# Mutating a minibinder against a HicB-like antitoxin domain

The target was a HicB-like antitoxin domain-containing protein from Candidatus Roizmanbacteria.

Target sequence: MKTIITNYQVIIKRDKRTGTDKSAYSSYVPELEISTDGETVEETITNTKKLIKFHLESLLDEGEDIPETTNESFIFDTQIKLQTNKPVRYA

Starting minibinder sequence: SLKNLLKKLVREVYKKMSKSKDLKKNVNEAVDEFLEEYPDEEDREKFIEGLKDWIEELENSEDKKYADPIIDVLKNILEVFEEKINQ

A model of the two together, with the target as the first chain:
């Protein structure tokens, strides 16, 4: 029996997607490529931690490798200027 | 093991959630892909019973923090399994 401590990045966004009646938050874990959600940021964080733990334990039970994290990432917003005479529609 | 296969199915649902937030659609797609690998009806009956047992285990667990979001996914998987088998 051994204890491991791992770290994965989690991105949380306000998410109002097709098929939901509520404003909700979603999470994305890039290194694992998984996602879940919650009604609040706090709930979403809690659900994501539970999901990550389940995911990793399931991989270990299968004898599979746990994806490595590099702890090297950068996040920034870009500003893009477009000039158009076409209609602009957002999805 | 049976439970390990079901855990893999749950992982696949959560991977599909990264591309679409439509839980029912994601569960349907994941179950379709899963059943293609297991066409034997006896295996399908075992999976349904395994899902029911797992849900009951989690619902009776004192550690609700660990289990809550997974139960909802499991119930959706079970519902879809039963729909596709009873077509």
């Amino acid at each position: 029996m051994k204890t491991i401590i791992t770290n994965y990045q989690v991105i949380i966004k306000r998410d109002k997607r097709t098929g939901t009646d509520k404003s909700a938050y979603s999470s994305y874990v890039p290194e694992l490529e998984i996602s879940t959600d919650g009604e609040t940021v706090e709930e979403t964080i809690t659900n994501t931690k539970k999901l990550i733990k389940f995911h990793l334990e399931s991989l270990l039970d299968e004898g599979e490798d746990i994806p490595e994290t590099t702890n090297e990432s950068f996040i920034f917003d870009t500003q893009i200027k477009l000039q158009t005479n076409k209609p602009v529609r957002y999805a | 093991s049976l439970k390990n296969l079901l855990k893999k199915l749950v992982r696949e649902v959560y991977k599909k959630m990264s591309k679409s937030k439509d839980l029912k659609k994601n569960v349907n797609e994941a179950v379709d892909e899963f059943l293609e690998e297991y066409p034997d009806e006896e295996d399908r009956e075992k999976f349904i019973e395994g899902l029911k047992d797992w849900i009951e285990e989690l619902e009776n667990s004192e550690d609700k923090k660990y289990a809550d979001p997974i139960i909802d996914v499991l119930k959706n998987i079970l519902e879809v399994f039963e729909e596709k088998i009873n077509q």

Every structure and effect described here came from computation rather than measurement.

## Helix 1 and the helical face of the target

The first step grafted L5->N onto the starting design, the initial reference, and left its predicted grip on the target about the same. Neither leucine nor asparagine made steady target contact from this position in the binder's helix 1. Farther along, binder K21 stopped touching target R17, at no evident cost. The reference was retained.

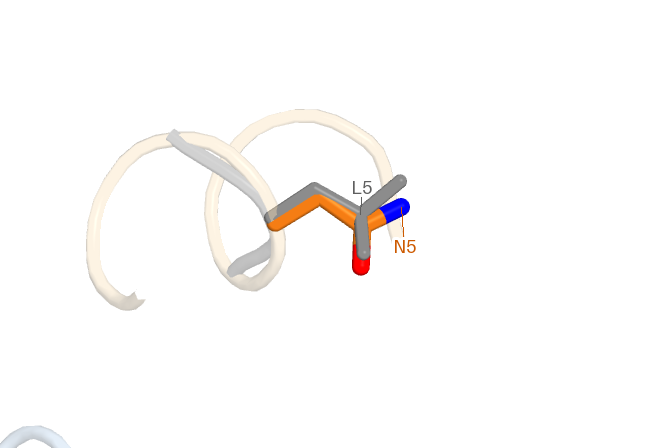
L5->N, with the old side chain in gray and the new one in orange; target residues, blue in the close-ups, are too distant to appear here. Each close-up shows one of several predicted models, with close polar atoms joined by dashes; some don't hold up in repeat predictions, and the text doesn't count them.

The variant carrying N4->E and M17->Q was expected to bind less tightly than the reference. In helix 1, N4 had rested against target E62 and M17 against target S35, but the variant could not be placed reliably on the target. A glutamate beside E62 may have been repelled, or glutamine may have replaced the nonpolar methionine poorly. The two effects could not be separated, and neither mutation was kept.

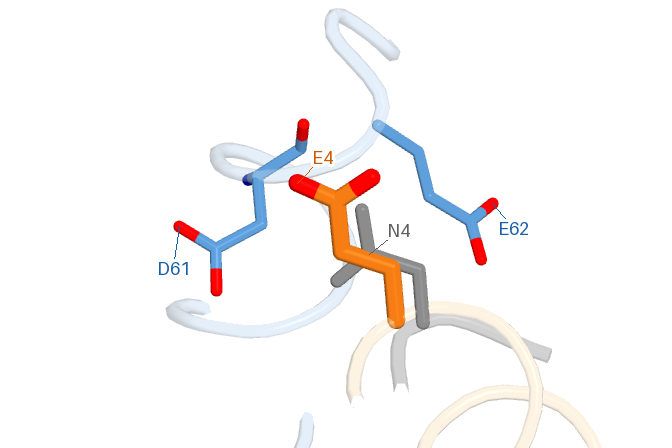
N4->E beside target D61 and E62.

For R11->K, predicted affinity was compromised. The helix 1 arginine had lain against target H55 and S58 and hydrogen-bonded to S58, whereas lysine gave no dependable binding arrangement. Both residues are positive, so charge alone was evidently insufficient. The slender, flexible lysine may have fitted this surface less well, and arginine stayed.

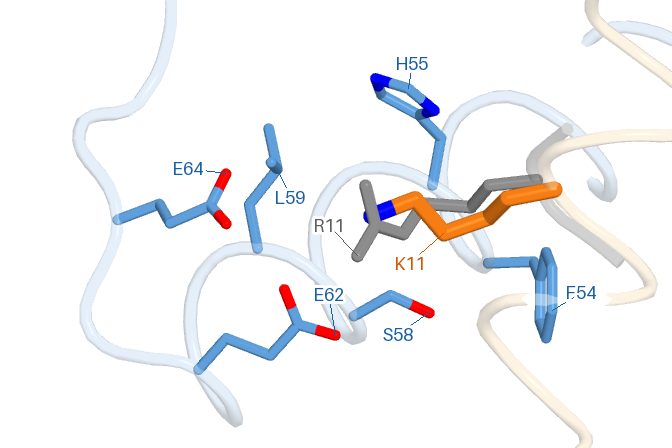
R11->K near target F54, H55, S58 and E62.

Adding V10->A and K65->N loosened the modelled grip, and the pair was discarded. V10, in helix 1, had pressed against target F54, while the binder's loop residue K65 had no steady partner. The variant's position on the target was uncertain. Shortening valine would remove nonpolar cover from the F54 ring, which made it the likelier cause, although it was not tested alone.

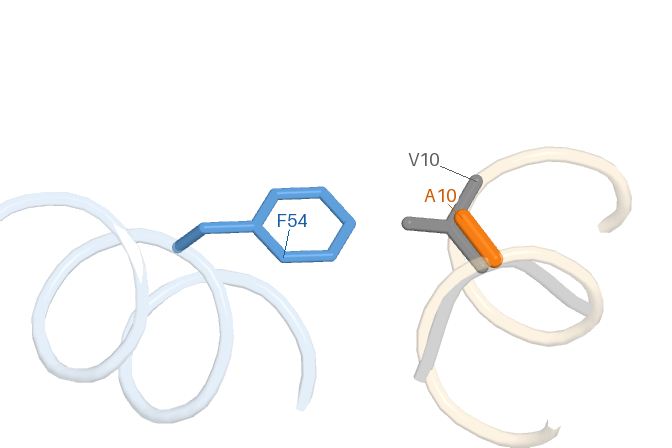
V10->A beside target F54.

## The target's strand edge and the area around F54

The K21->Q and P69->E variant was predicted to bind about as well as the reference. In the binder's loop, K21 had touched target R17 and hydrogen-bonded to S35; glutamine bonded to target D15 and S26 instead. In helix 4, P69 had leaned on target N47 and K50; glutamate hydrogen-bonded to T36 and N47 but brought its negative charge close to target D37.

Binder Y66 and A67 also gained contact with target F54 and K50, respectively, while binder S18 lost target I34. Gains and losses may have cancelled, and the reference did not change.

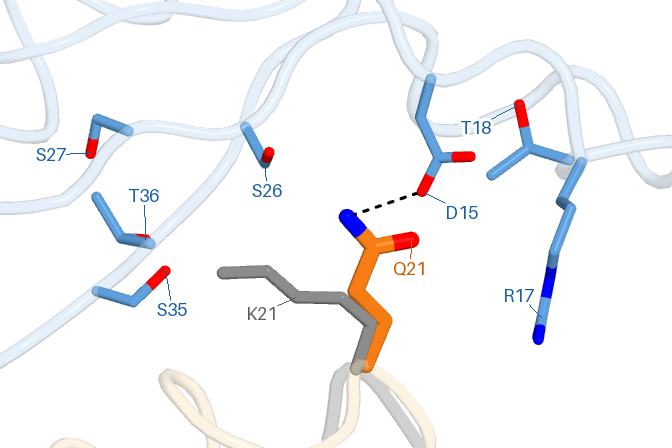
K21->Q near target D15, R17, S26 and S35.

Predicted affinity fell with W54->D. The binder's W54, in helix 3, had packed against the target's F54, which happens to share its number. With aspartate, no trustworthy complex emerged. A small charged group is a poor partner for an exposed aromatic ring, and removing tryptophan may also have disturbed the binder's own packing. Tryptophan was retained.

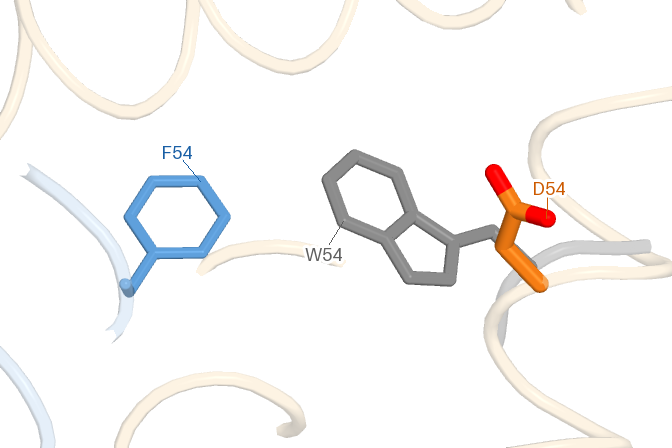
Binder W54->D beside target F54.

Grafting Y14->F onto the reference improved its predicted grip. Like tyrosine, this helix 1 phenylalanine nestled against target I34, T36 and L51 and kept a backbone-to-backbone hydrogen bond with S35. Elsewhere, binder R11 gained contact with target F54, and binder Y66 with target E42 and E43.

The unchanged local contacts did not explain the gain by themselves. One plausible reading is that a largely nonpolar site preferred the ring without its hydroxyl, which is costly to bury without a hydrogen-bond partner. This variant became the reference.

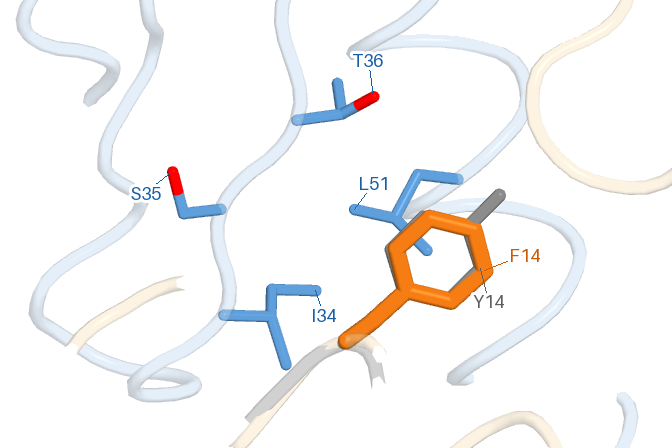
Y14->F among target I34, S35, T36 and L51.

## Charged edges and the middle of helix 1

The D68->L variant was expected to bind far less tightly than the reference, and it was set aside. D68, in helix 4, had only grazed target K50, yet with leucine the binder had no reliable placement. So slight a contact did not account for so large a loss. Aspartate may have offered useful negative charge near K50 or helped stabilize the start of its own helix.

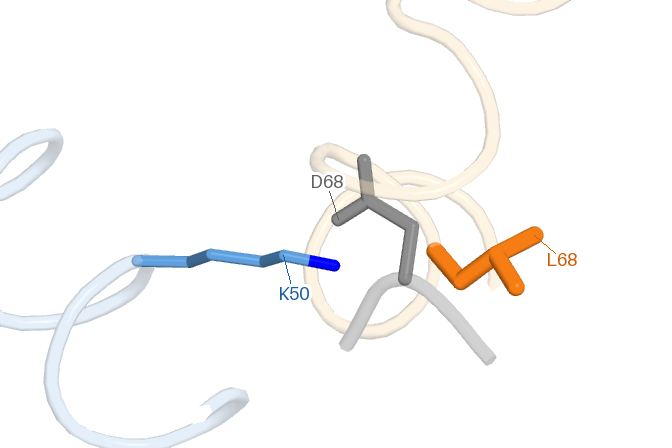
D68->L near target K50.

Predicted affinity improved with K8->R. In helix 1, lysine had simply lain against target E62; arginine kept that contact and added a salt bridge. Its longer reach and broad charged tip probably met the carboxylate more easily. R8 joined F14 in the new reference.

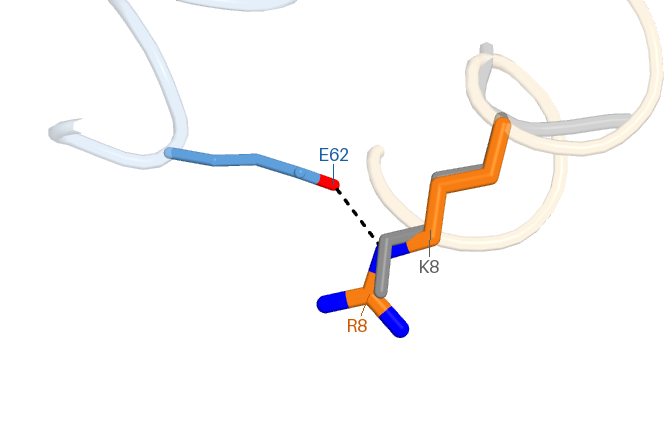
K8->R beside target E62.

Introducing F14->D with A67->L greatly loosened the computed grip. F14 had occupied the site formed by target I34, T36 and L51, while A67, in a binder loop, had only brushed target N47 and K50. The variant could not be positioned with confidence. Replacing a ring with a charge among nonpolar side chains was the obvious suspect, but the bulkier leucine could have contributed. Neither was kept.

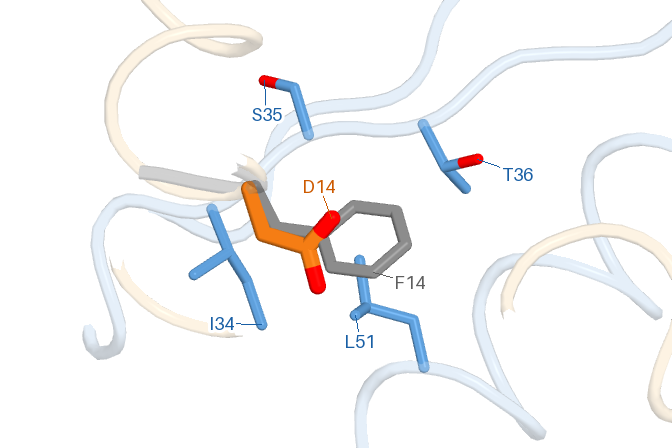
F14->D, with the variant laid onto the earlier design's pose, near target I34, S35, T36 and L51.

The K7->T variant was predicted to bind far more weakly than the reference. From helix 1, lysine had stretched across target F54 and S58 to form a salt bridge with target D61. Threonine reached only F54, and binder N4 also lost touch with target E62. Lysine apparently did double duty, packing with its hydrocarbon stem and pairing with its charged tip, so a short, neutral residue could not substitute. K7 stayed.

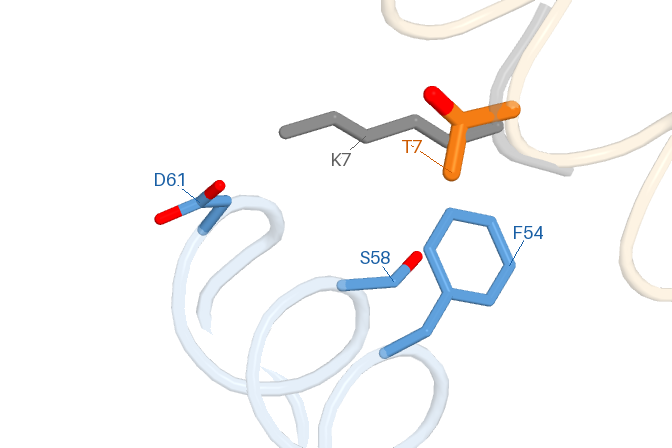
K7->T near target F54, S58 and D61.

For R11->I with P69->V, predicted affinity was essentially unaltered. R11 by then touched target F54, H55 and S58, with a hydrogen bond to S58 and a salt bridge to E62. Isoleucine kept only the packing on F54 and H55, while valine preserved proline's contacts with target N47 and K50.

Binder D68 gained a salt bridge to target K50, binder Y66 also reached K50, and binder K21 hydrogen-bonded to target S35, while binder S18 lost its contacts with target E33 and I34. Arginine's polar bonds thus seemed dispensable in this combination, perhaps offset by nonpolar packing and the new contacts. The reference stood.

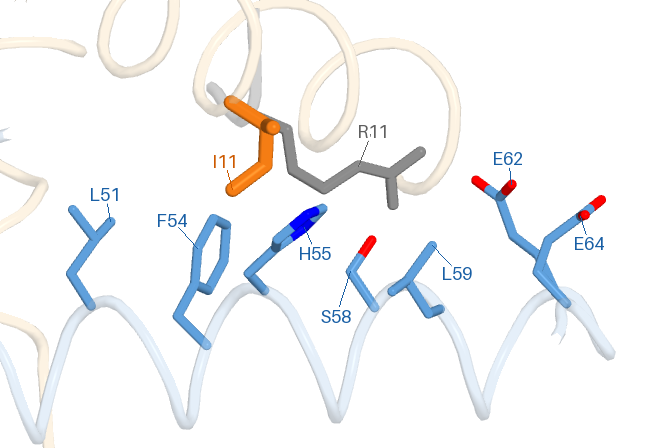
R11->I near target F54, H55, S58 and E62.

Putting R11->A and Y66->L onto the reference sharply weakened its modelled grip, and both were dropped. Alanine was too short to reproduce arginine's contacts along the target helix. Leucine replaced a loop tyrosine that had hydrogen-bonded to target E42 and lain against E42, E43 and T46. No convincing complex was obtained. The contrast with isoleucine suggested that position 11 needed well-fitting bulk, although Y66->L may have shared the blame.

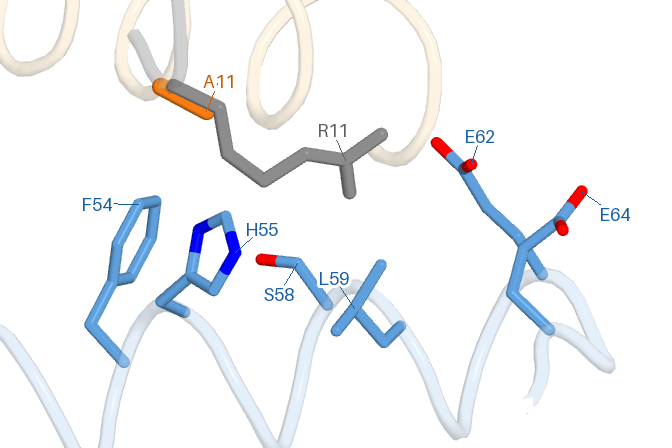
R11->A near target F54, H55, S58 and E62.

## The loop before helix 4 and neighboring contacts

The S61->G and A67->G variant was expected to bind more tightly than the reference. Both positions lay in a binder loop. Position 61 had no steady target contact before or after, and position 67 continued merely to skim target N47 and K50, so the contacts did not explain the improvement. Glycine allows backbone angles that other residues disfavor and may have let the loop settle more comfortably. Both mutations entered the reference, with their separate contributions unknown.

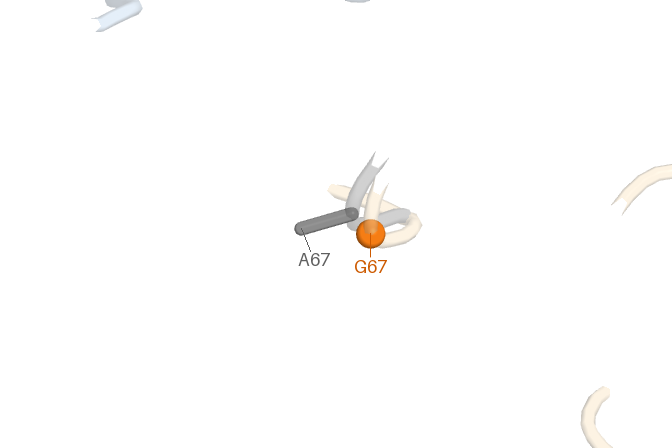
A67->G, with no target residue close enough to be drawn.

Predicted affinity was about the same with Y66->H. Histidine kept none of tyrosine's steady contacts with target E42, E43 and T46, and binder K65 lost a salt bridge to E42. These loop contacts therefore seemed to contribute little, a reminder that a visible contact need not be an important one. The reference kept tyrosine.

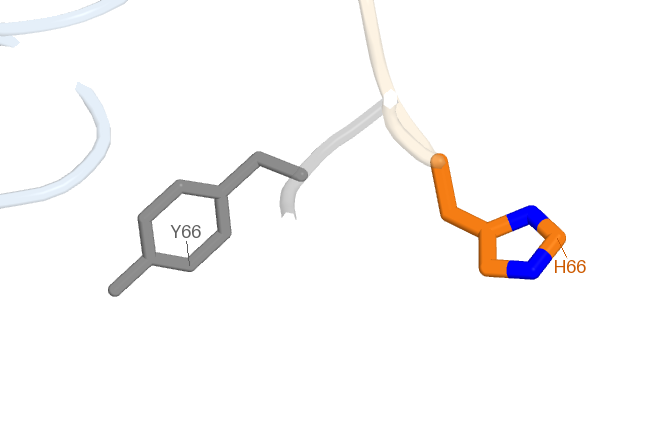
Y66->H, with the old binder laid onto the new pose and no target residue near enough to be drawn.

Grafting on N4->Y and I70->L loosened the predicted grip. Tyrosine rested against target E62 just as asparagine had. In helix 4, I70 had touched both target L51 and F54, but leucine reached only F54. The two isomers branch at different points, which may have mattered for fitting this nonpolar patch, though a cost from the large tyrosine could not be excluded. The pair was not carried forward.

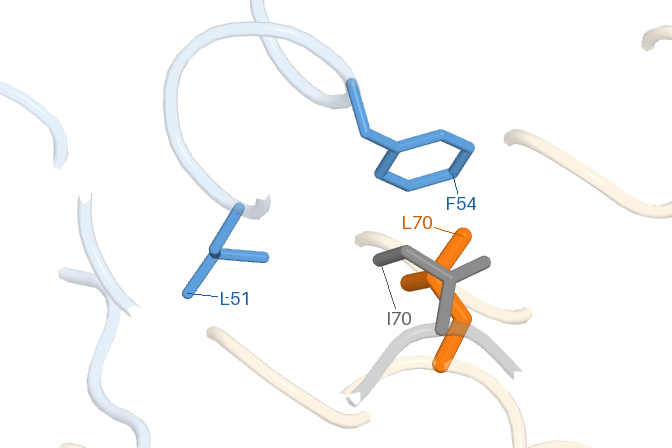
I70->L beside target L51 and F54.

## The site beside target S35 and nearby loop contacts

The F14->M and D63->E variant was predicted to bind far less tightly than the reference. Methionine retained target L51 but lost I34, T36 and the backbone hydrogen bond to S35. In the binder's loop, D63 had barely reached target K50, and glutamate had no steady partner. Binder R11 also lost target F54, and binder I70 lost target L51.

A flexible chain probably could not seat helix 1 against the strand as the flat ring had, although D63->E was not tested separately. Both mutations were discarded.

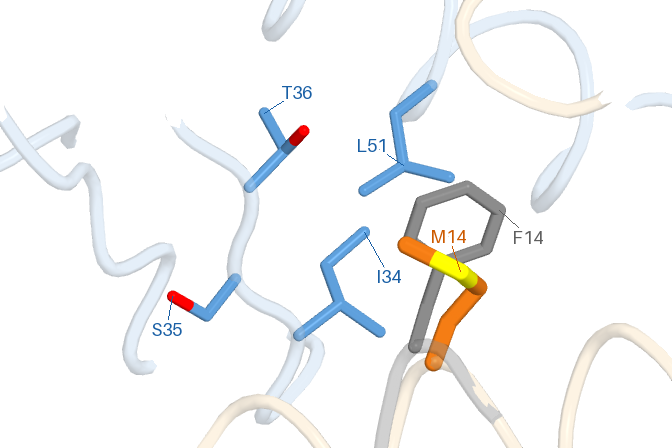
F14->M among target I34, S35, T36 and L51.

For S18->T with P69->R, predicted affinity improved. In helix 1, threonine kept serine's contacts with target Y28 and I34 and added S35, plausibly through its extra methyl group. In helix 4, arginine gave up proline's packing on target N47 and K50 for a salt bridge with D37, the acid that glutamate at this position had earlier approached with a like charge.

The binder's loop changed partners too. K65 moved its salt bridge from target E42 to E57, and Y66 moved its hydrogen bond the same way while settling against target F54, which binder R11 no longer touched. Either mutation could have driven the gain, and both entered the reference.

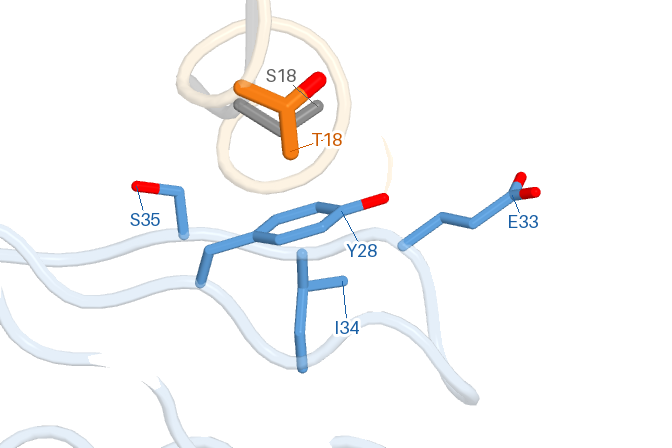
S18->T near target Y28, E33, I34 and S35.

Adding F14->I and Y66->F greatly loosened the computed grip. F14 had lain against target T36 and L51 with its backbone bonded to S35. Isoleucine touched target I34, L51 and F54 but lost T36 and that bond, and binder M17 and T18 both lost contact with S35. Phenylalanine at 66 packed against target K53, F54 and E57 but could not make tyrosine's hydrogen bond to E57.

As with methionine at 14, separation from the strand was a plausible cause, though the missing hydroxyl at 66 may have added to it. The reference was retained.

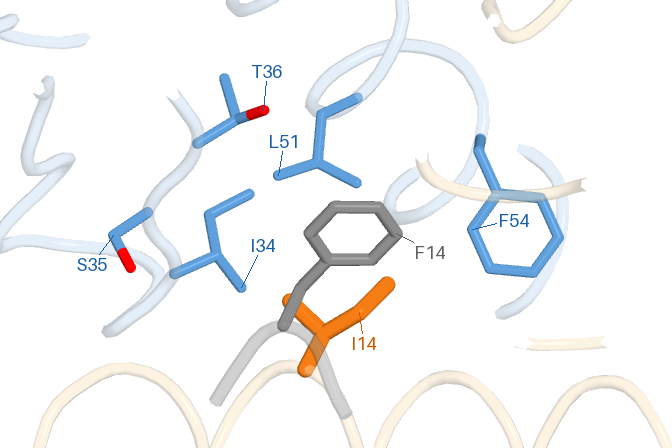
F14->I among target I34, S35, T36, L51 and F54.

## What the target wants from a binder

The best design carried K8->R, Y14->F, S18->T, S61->G, A67->G and P69->R. Its interface was modelled with confidence, and it was predicted to bind far better than the starting design.

Final sequence: SLKNLLKRLVREVFKKMTKSKDLKKNVNEAVDEFLEEYPDEEDREKFIEGLKDWIEELENGEDKKYGDRIIDVLKNILEVFEEKINQ

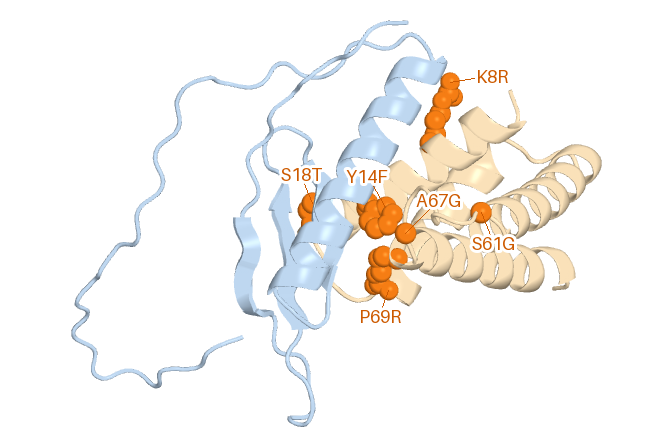
The whole final complex, with the target in pale blue, the binder in pale orange and side chains that differ from the start as orange spheres.

The predictions favored phenylalanine at binder position 14, against target T36 and L51 with its backbone bonded to S35, and M17 and T18 alongside on the same strand. They also favored nonpolar cover for target F54, supplied by binder V10, W54 and I70 and the stem of K7.

Around these contacts, the models preferred long, positive side chains facing the target's acids: K7 at D61, R8 at E62 and, as part of a paired change, R69 at D37. Position 11 suited arginine, with isoleucine tolerated in one combination. The loop did well with glycines at 61 and 67, introduced together, followed by aspartate at 68.

The predictions argued most directly against shortening K7, putting lysine at 11, replacing W54 with an acid or making D68 nonpolar. Paired mutations also cautioned against nonaromatic residues at 14, alanine at 10 or 11, leucine at 70 and an acid at 4, facing target E62.